Side-chain substitutions in an antibody Fv modelled against a HicB-like antitoxin

The target is the HicB-like antitoxin of toxin-antitoxin system domain-containing protein from Lactobacillaceae.

Target sequence: MEKNEVAYPAVIKQDKGQTVIHFPDLPDADVTDADEQRARLRAKIGLAIIIIDLESHYEPVPKPSSLQSVQNRLGKGAQVEMIETDLSQY

Starting Fv, numbered sequentially along each chain: VH: QVQLVQSGAEVKKPGSSVKVSCKASGGRLHLYIVSWVRQAPGQGLEYLGWIMHIFGSLKYNEKFKGRVTITADKSTSTAYMELSSLRSEDTAVYYCARYNYAFNHGLTFNAYWGQGTMVTVSS VL: DVVMTQSPLSLPVTLGQPASISCRSSQSADESDPDNGLYWFQQRPGQSPRRLIYKISNRDSGVPDRFSGSGSGTDFTLKISRVEAEDVGVYYCMQVYNGDWTFGQGTKLEIK

Folding the sequences together gives this model.
């Protein structure tokens, strides 16, 4: 079994009782959910779906920004994490 | 290029059931919303329901209450719609369609439709 | 229960002239709400439907720029800036609201 892991930076915040996960490079993978663990799972899956769809249409997949560049743009108070997903699982 | 291919036309008697298949040529149908829509002769479009298999999510049009069953098979990249207790009013062309879905955006770009399956219900 | 009302139901148009189709919903639609969206479809004679516009104003891939969608609240419009012969067909608006899909009655566009 051959792994196909990708990782993209995401901005994670809490807003009005919701967990908001935003992908600067792939906004279509964004998730808002009242349950943080479910938001993170959906972000992981949604990221995989959008990348697989782009590849299946032979469209360019945006390269991931670095965690540092996203952090720098948003300031030290922003929660920025790399979210990783294995495309081979889908 | 994604292509959805549906099963062939069917002639059915009232009270029976019909099961229409929808197969994606590019595979991976389980990652998308697959909806079923019908069109009676000379009439508009009518939604039956949808499935997004990867999340185990389903929705049915309450008008059909219990007569529609929508399923999908990941291994064959095929979705199915079964309509039971057929009536003459169910005579229509039945379409499947595949949509990209994003959690914060709903249905997004890229929508593909099957060729339609004529189902005729007559005594 | 969402009710979608289109007008006009029949729209004869001269080639090269603009066309405008209205859609009114009993349920407000918001482009930013993933569970509440407004869409436009085209069905040419003898063909399967195809989507033209998603989320009020966004054109699907391959849809000519003479098609545009607009609107807010409960009132939405599909415009064709210059009607071409290939535009003959029936146009449907559709709203997704809490997972339920509701189509309008359709507008038949014909060339005079």
């Amino acid at each position: 079994m051959e792994k196909n892991e990708v990782a993209y930076p995401a901005v994670i915040k809490q807003d009005k009782g919701q967990t908001v996960i935003h992908f600067p490079d792939l906004p279509d993978a964004d998730v808002t959910d009242a349950d943080e663990q479910r938001a993170r799972l959906r972000a992981k899956i949604g990221l995989a779906i959008i990348i697989i769809d782009l590849e299946s249409h032979y469209e360019p997949v945006p390269k991931p920004s670095s965690l540092q560049s996203v952090q720098n743009r948003l300031g030290k108070g922003a929660q920025v994490e790399m979210i990783e997903t294995d495309l081979s699982q889908y | 290029q994604v292509q959805l291919v549906q099963s062939g036309a069917e002639v059915k008697k009232p009270g029976s059931s019909v099961k229409v298949s929808c197969k994606a040529s590019g595979g991976r149908l389980h990652l998308y919303i697959v909806s079923w829509v019908r069109q009676a002769p000379g009439q508009g479009l009518e939604y039956l329901g949808w499935i997004m298999h990867i999340f185990g999510s389903l929705k049915y049009n309450e008008k059909f209450k219990g007569r529609v069953t929508i399923t999908a098979d990941k291994s064959t990249s095929t979705a199915y719609m079964e309509l039971s207790s057929l009536r003459s009013e169910d005579t229509a062309v039945y379409y499947c369609a595949r949509y990209n879905y994003a959690f914060n955006h709903g249905l997004t770009f890229n929508a593909y439709w099957g060729q339609g399956t004529m189902v005729t219900v007559s005594s | 229960d969402v009710v979608m009302t289109q007008s006009p139901l029949s729209l004869p148009v001269t080639l090269g002239q603009p066309a405008s189709i209205s859609c009114r919903s009993s349920q407000s639609a918001d482009e930013s709400d993933p569970d509440n969206g407004l869409y436009w479809f085209q069905q040419r004679p003898g063909q399967s439907p195809r989507r033209l516009i998603y989320k009020i104003s966004n054109r699907d891939s391959g849809v000519p720029d003479r098609f545009s969608g607009s609107g807010s609240g409960t009132d939405f419009t599909l415009k064709i800036s210059r009607v071409e012969a290939e535009d003959v067909g029936v146009y449907y608006c559709m709203q997704v609201y809490n997972g339920d899909w509701t189509f309008g009655q359709g507008t038949k566009l014909e060339i005079k």

The structures described here are computational predictions, and every outcome comes from scoring their binding interfaces, not from measurement.

The first mutant carries VH I54Y in CDR-H2, and it is inferior by the score to the starting design, which remains the reference. VH I54 rests against the ring of target Y90. The tyrosine mutant cannot be placed reliably on the target, so its contacts are unknown, but a long, hydroxyl-bearing ring may fit poorly where a compact hydrocarbon sits.

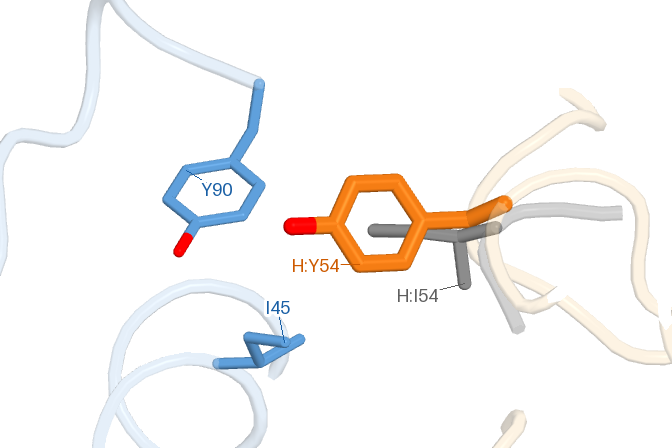
VH I54Y is overlaid on the reference pose near target I45 and Y90, with the old side chain in gray, the new one in orange and target residues in blue. Here and below, any dashes link polar atoms that lie close in one sampled model; the text follows the consensus of the predictions, so the two can differ.

With VH N100F, in CDR-H3, predicted affinity rises sharply. The asparagine makes a hydrogen bond to target D53. Phenylalanine gives up that bond but lies against target I49, I50 and D53, and VH F109 also gains contact with target D28 and I50. Covering the isoleucines of this target helix is probably worth more than the lost polar interaction. This mutant becomes the reference.

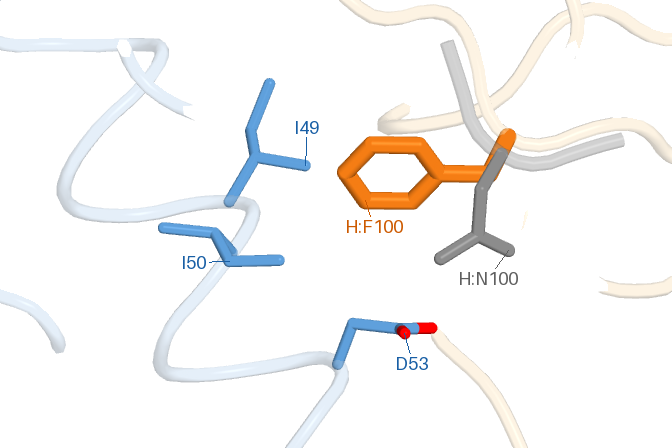
VH N100F is shown with target I49, I50 and D53.

VH F100W, at the same position, makes the modelled interface deteriorate severely. The phenylalanine's fit against target I49, I50 and D53 gives way to an uncertain binding geometry. Since tryptophan is also aromatic and largely nonpolar, the likely difficulty is the size or shape of its fused rings. VH F100 is kept.

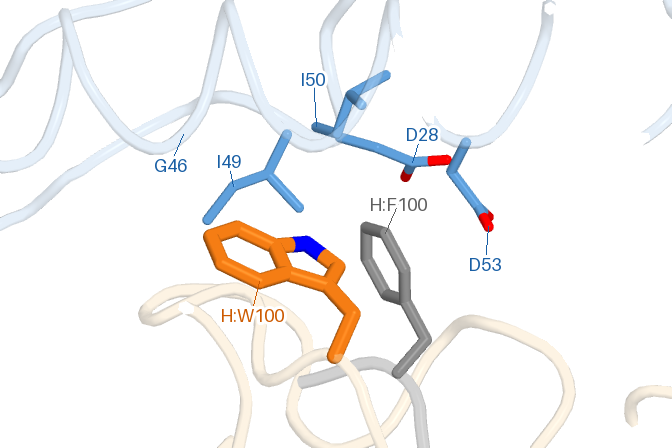
VH F100W appears among target D28, G46, I49, I50 and D53.

The CDR-H2 mutant VH I54E is expected to be a much weaker binder than the reference. Isoleucine offers target Y90 a nonpolar surface, whereas glutamate brings a charge that is costly to remove from water. No dependable structure confirms this explanation, but the glutamate and tyrosine results together suggest a preference for a compact hydrophobic residue. Isoleucine stays.

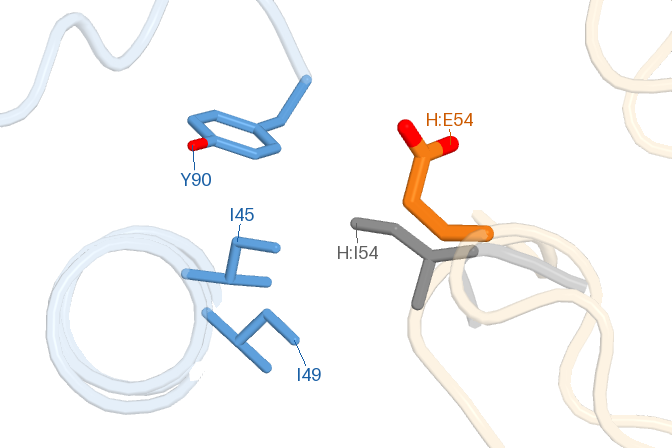
VH I54E is superimposed on the reference pose beside target I45, I49 and Y90.

Predicted affinity falls steeply with VH F103E in CDR-H3. The reference phenylalanine lies against target V31 and R42, bridging a strand and a helix. A glutamate might seem a natural partner for the arginine, yet the mutant has no well-defined placement in which to find such a pairing. Target R42 may serve here mainly as a surface for the ring, and the substitution is dropped.

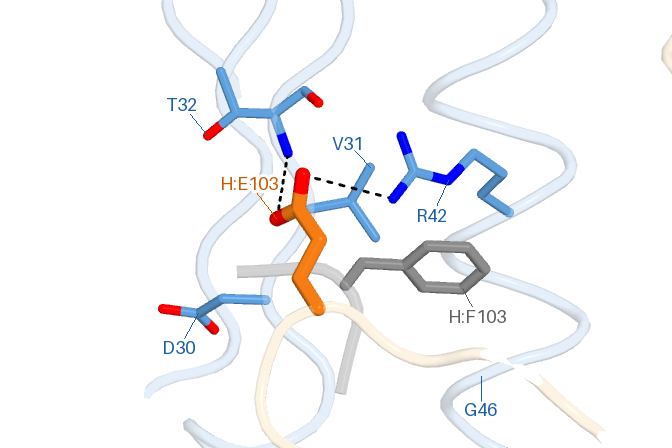
VH F103E is drawn with target D30, V31, T32, R42 and G46.

In CDR-H1, VH H30V proves far inferior by the score and is not retained. The histidine only grazes target Y90, and the position of the valine mutant on the target is uncertain. So slight a contact does not explain so large a loss. An effect on the shape of the loop is possible.

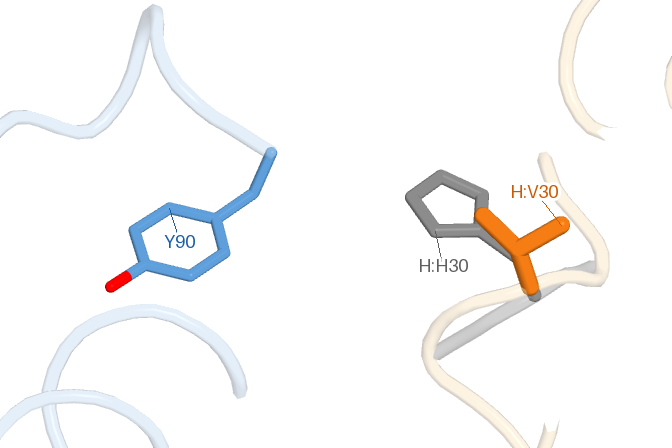
VH H30V is laid over the reference pose next to target Y90.

The substitution VH F103V, in CDR-H3, causes a marked deterioration of the modelled interface. Valine preserves the nonpolar character of the ring that meets target V31 and R42, but it yields no trustworthy arrangement of the complex. Hydrophobicity alone seems insufficient, perhaps because a short, branched side chain cannot span the same distance. The reference is unchanged.

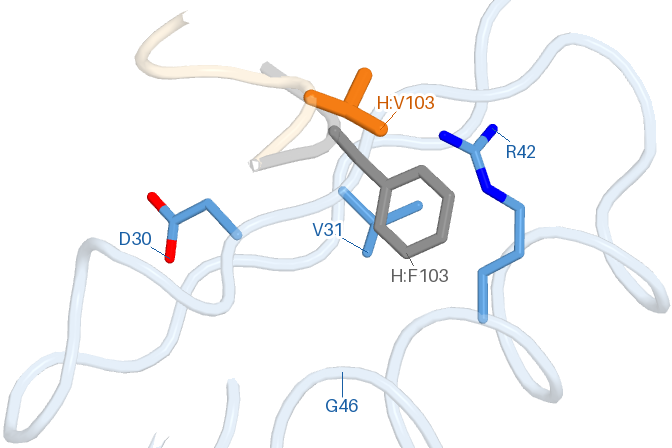
Target D30, V31, R42 and G46 are shown around VH F103V.

For VH F103Y, the expectation is a far weaker binder. Tyrosine keeps the ring that contacts target V31 and R42 and adds only a hydroxyl, yet the prediction no longer settles on a binding mode. The tip of the ring may have no room for an extra atom, or no partner for a polar group. Phenylalanine remains in place.

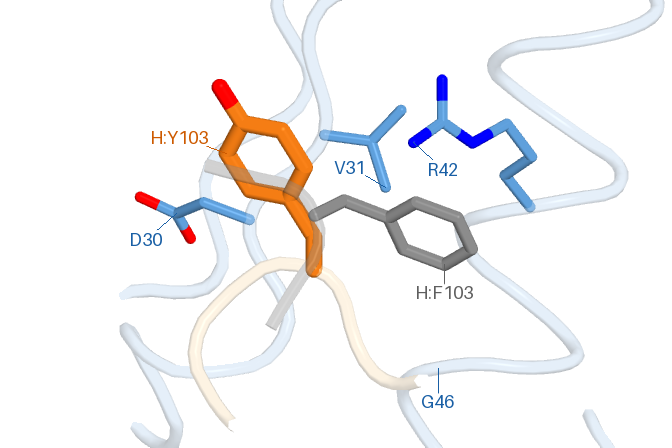
VH F103Y is seen alongside target D30, V31, R42 and G46.

At the neighboring CDR-H3 position, VH N104Y brings a large fall in predicted affinity. The asparagine sits against target D30 and V31 and forms hydrogen bonds with the backbone and side chain of target T32. The tyrosine's contacts cannot be assigned with confidence. A bulky ring presumably cannot reproduce the closely spaced donor and acceptor of a small amide, and VH N104 is retained.

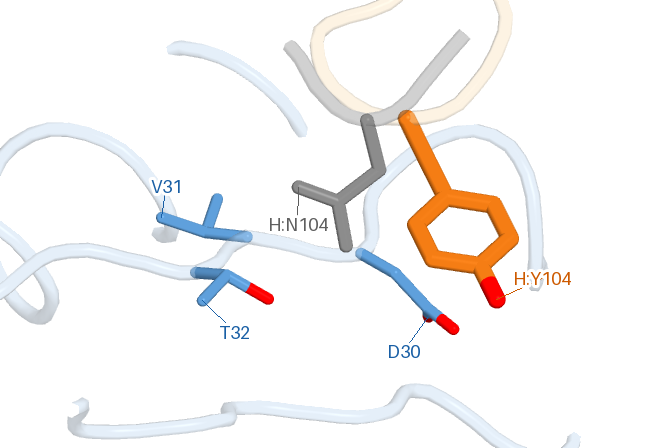
VH N104Y is shown beside target D30, V31 and T32.

The modelled interface improves greatly with VH F55L in CDR-H2. Leucine touches target I45, just as phenylalanine does, so the contact at the substituted position does not itself explain the gain. The difference appears in CDR-H3, where VH F103 now also reaches target I45 and G46. The smaller residue may let that ring settle closer to the helix. This mutant, which also carries VH F100, is the new reference.

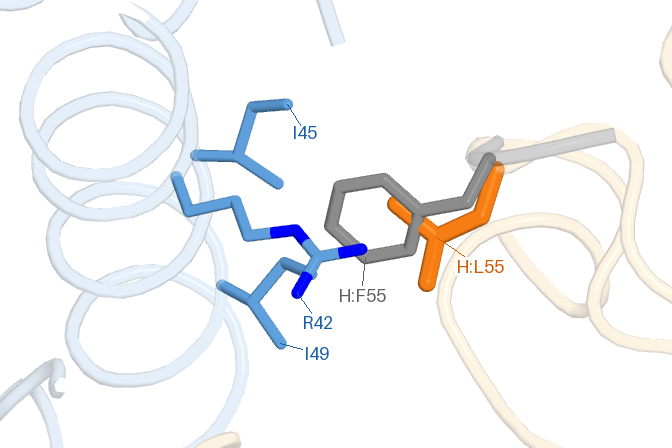
VH F55L appears with target R42, I45 and I49.

The CDR-H1 mutant VH H30L is expected to bind much more weakly than this reference. The histidine's glancing contact with target Y90 is replaced by no consistent contact at all. Nearby, VH L31 loses its packing against target I52, and VH Y32 its packing against target D53. Taken with the valine result, this suggests that histidine helps position its neighbors in a way these aliphatic residues do not. Histidine is kept.

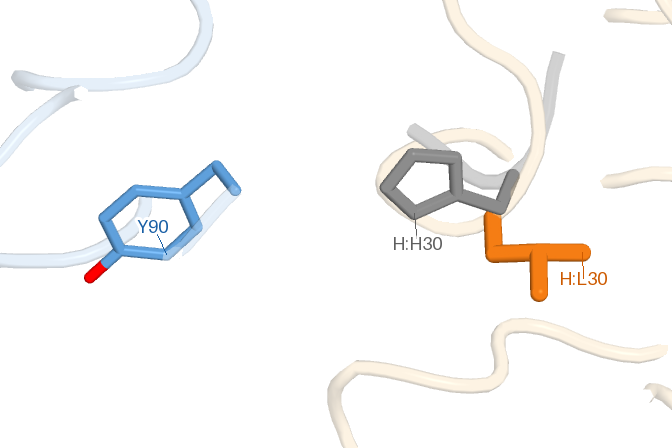
VH H30L is drawn with target Y90.

By the score, VH F103I in CDR-H3 is greatly inferior. The reference ring now contacts target V31, R42, I45 and G46, while the isoleucine mutant has no reliable docked geometry. Glycine leaves an open patch on a helix that a flat ring can cover. A need for a planar, wholly nonpolar side chain would account for the glutamate, valine, tyrosine and isoleucine results alike. VH F103 stays.

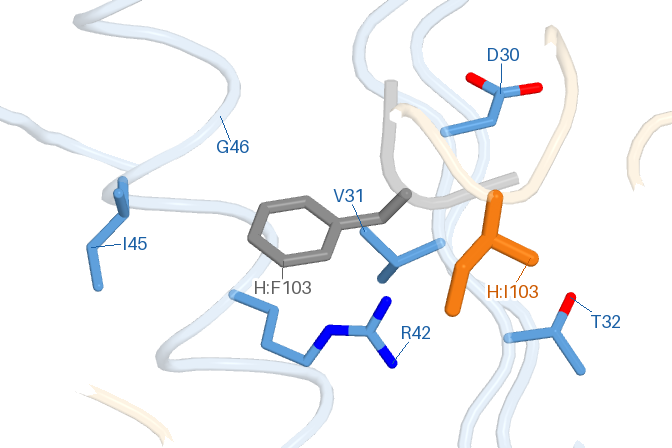
VH F103I is shown among target D30, V31, T32, R42, I45 and G46.

When VH N104W is introduced in CDR-H3, the modelled interface deteriorates badly. Asparagine lies along target D30, V31 and T32, hydrogen bonded to the threonine and its backbone, whereas the tryptophan's placement is unresolved. As with tyrosine, a large aromatic group seems ill suited to this close polar fit against a strand. The reference stands.

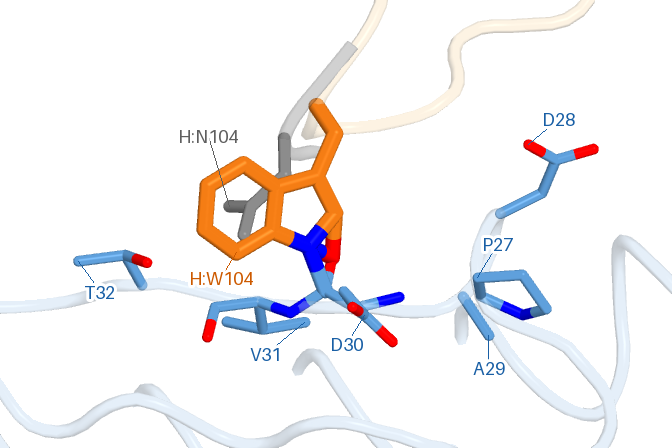
VH N104W is pictured with the target segment from P27 to T32.

VH F109R, further along CDR-H3, gives a large rise in predicted affinity. Phenylalanine contacts target D28 and I50. Arginine keeps the contact with target I50, adds target L54, and forms salt bridges with target D53 and E59. Its aliphatic stem and charged tip appear to match a nonpolar patch bordered by acids.

The surrounding residues adjust as well. VH F100 picks up target D28 and VH N110 gains a hydrogen bond to target D53, while VH F103 loses its packing against target I45 and VH N104 its packing against target T32. The mutant is carried forward as the reference.

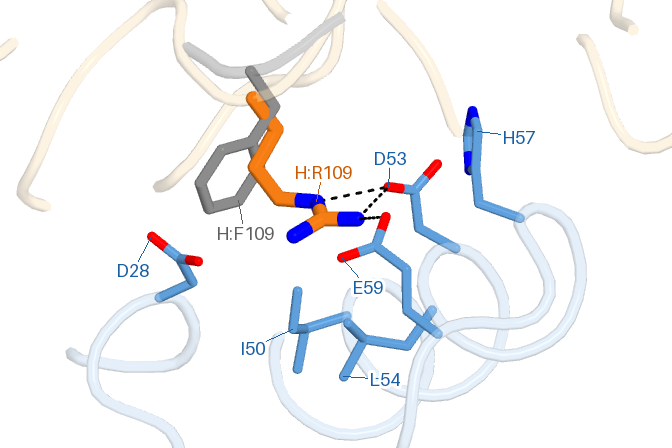
VH F109R is shown with target D28, I50, D53, L54, H57 and E59.

With VH F100K in CDR-H3, the Fv is expected to be a weaker binder. Lysine still touches target I50 and D53 and forms a salt bridge with the latter, but it lacks the ring's contacts with target D28 and I49. VH R109 loses its own bridge to target D53 and its contact with target I50, and VH L31 parts from target I49. New contacts of VH L55 with target I45 and VH H105 with target D28 do not compensate. The lysine seems to compete for an acid that is already paired while leaving nonpolar surface uncovered, and it is not adopted.

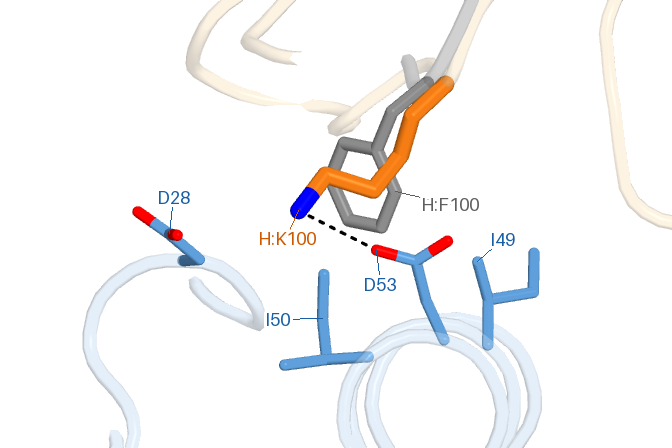
VH F100K appears beside target D28, I49, I50 and D53.

Predicted affinity falls a long way with VH R109I in CDR-H3. Isoleucine merely brushes target D53, without the arginine's salt bridges to target D53 and E59 or its packing against target I50 and L54. VH N110 gains contact with target H57, but VH H105 loses a hydrogen bond to the backbone of target P27. Arginine outscores both phenylalanine and isoleucine, which points to a need for reach combined with positive charge, and it is retained.

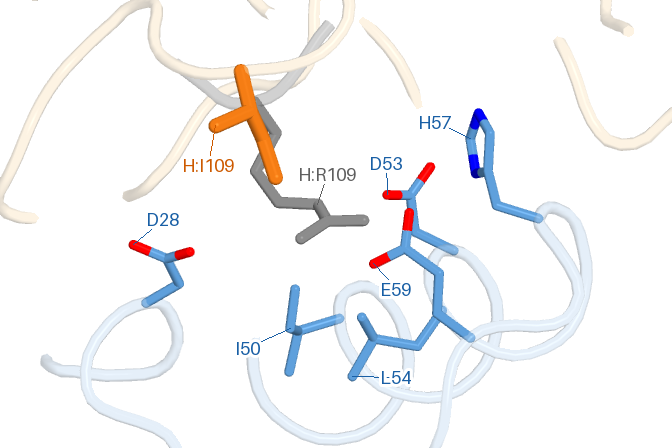
VH R109I is drawn among target D28, I50, D53, L54, H57 and E59.

The mutant VH A102Y, also in CDR-H3, is far inferior by the score and is set aside. Alanine scarcely reaches target D28, whereas tyrosine lies against target D28 and I50, and VH H105 also gains contact with that aspartate. In exchange, VH F100 loses target D28, VH R109 loses target I50, and VH N110 loses its hydrogen bond to target D53. The added ring apparently displaces neighbors from surface they already use well.

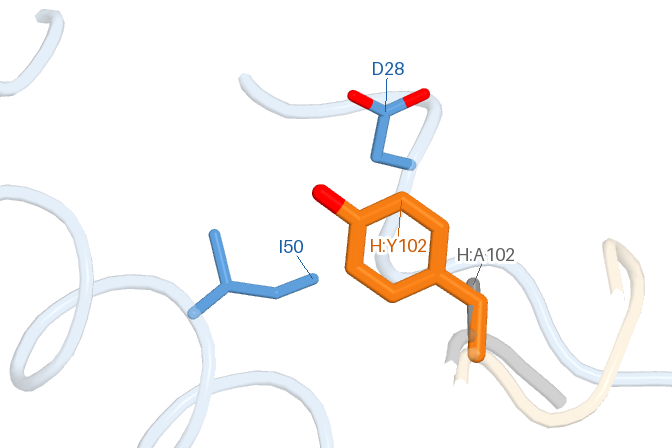
VH A102Y is shown with target D28 and I50.

The best design of the series combines VH F55L, N100F and F109R with an unchanged VL. It is far superior to the starting design by the score, and its interface is predicted with confidence.

Its sequence is: VH: QVQLVQSGAEVKKPGSSVKVSCKASGGRLHLYIVSWVRQAPGQGLEYLGWIMHILGSLKYNEKFKGRVTITADKSTSTAYMELSSLRSEDTAVYYCARYFYAFNHGLTRNAYWGQGTMVTVSS VL: DVVMTQSPLSLPVTLGQPASISCRSSQSADESDPDNGLYWFQQRPGQSPRRLIYKISNRDSGVPDRFSGSGSGTDFTLKISRVEAEDVGVYYCMQVYNGDWTFGQGTKLEIK

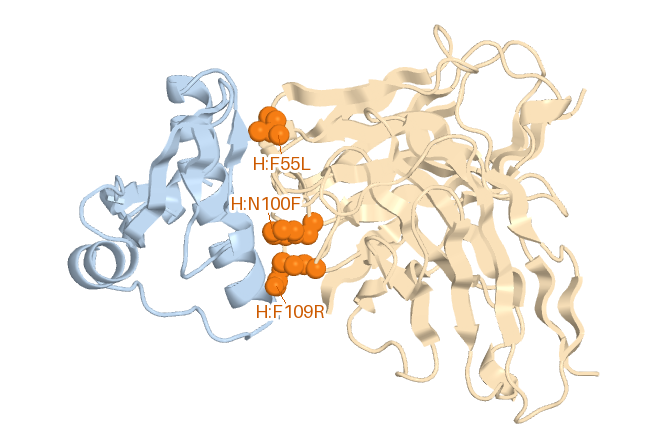
The whole final complex is shown with the target in pale blue, the binder in pale orange and the side chains that differ from the start as orange spheres.

The predictions favor a binder that covers the nonpolar face of the target helix around I49, I50 and I52 and supplies partners for the acids beside it. CDR-H3 does most of this work. Phenylalanine is preferred at VH 100, over target I49 and I50, and arginine at VH 109, where it reaches target D53 and E59. Target D53 is the polar center of the site, also engaging VH Y32, R98 and N110, while VH Y112 hydrogen bonds to target H57. Toward the target strand, the preference is for an unmodified phenyl ring at VH 103, against target V31, R42 and G46, and a small amide at VH 104, bonded to target T32.

In the other loops, VH R28 and L31 cover target I52, and VH L31 and I54 meet target Y90. The models favor moderately sized aliphatic residues at VH 54 and 55, histidine at VH 30 and alanine at VH 102, although the last three make little steady contact in the final complex. They disfavor tryptophan or lysine at VH 100, bulky rings at VH 102 and 104, tyrosine or glutamate at VH 54, nonpolar replacements at VH 30 and 109, and every alternative tried at VH 103. On this surface, a new contact or salt bridge is not enough to raise predicted affinity if it displaces a neighbor that is better suited to the same site.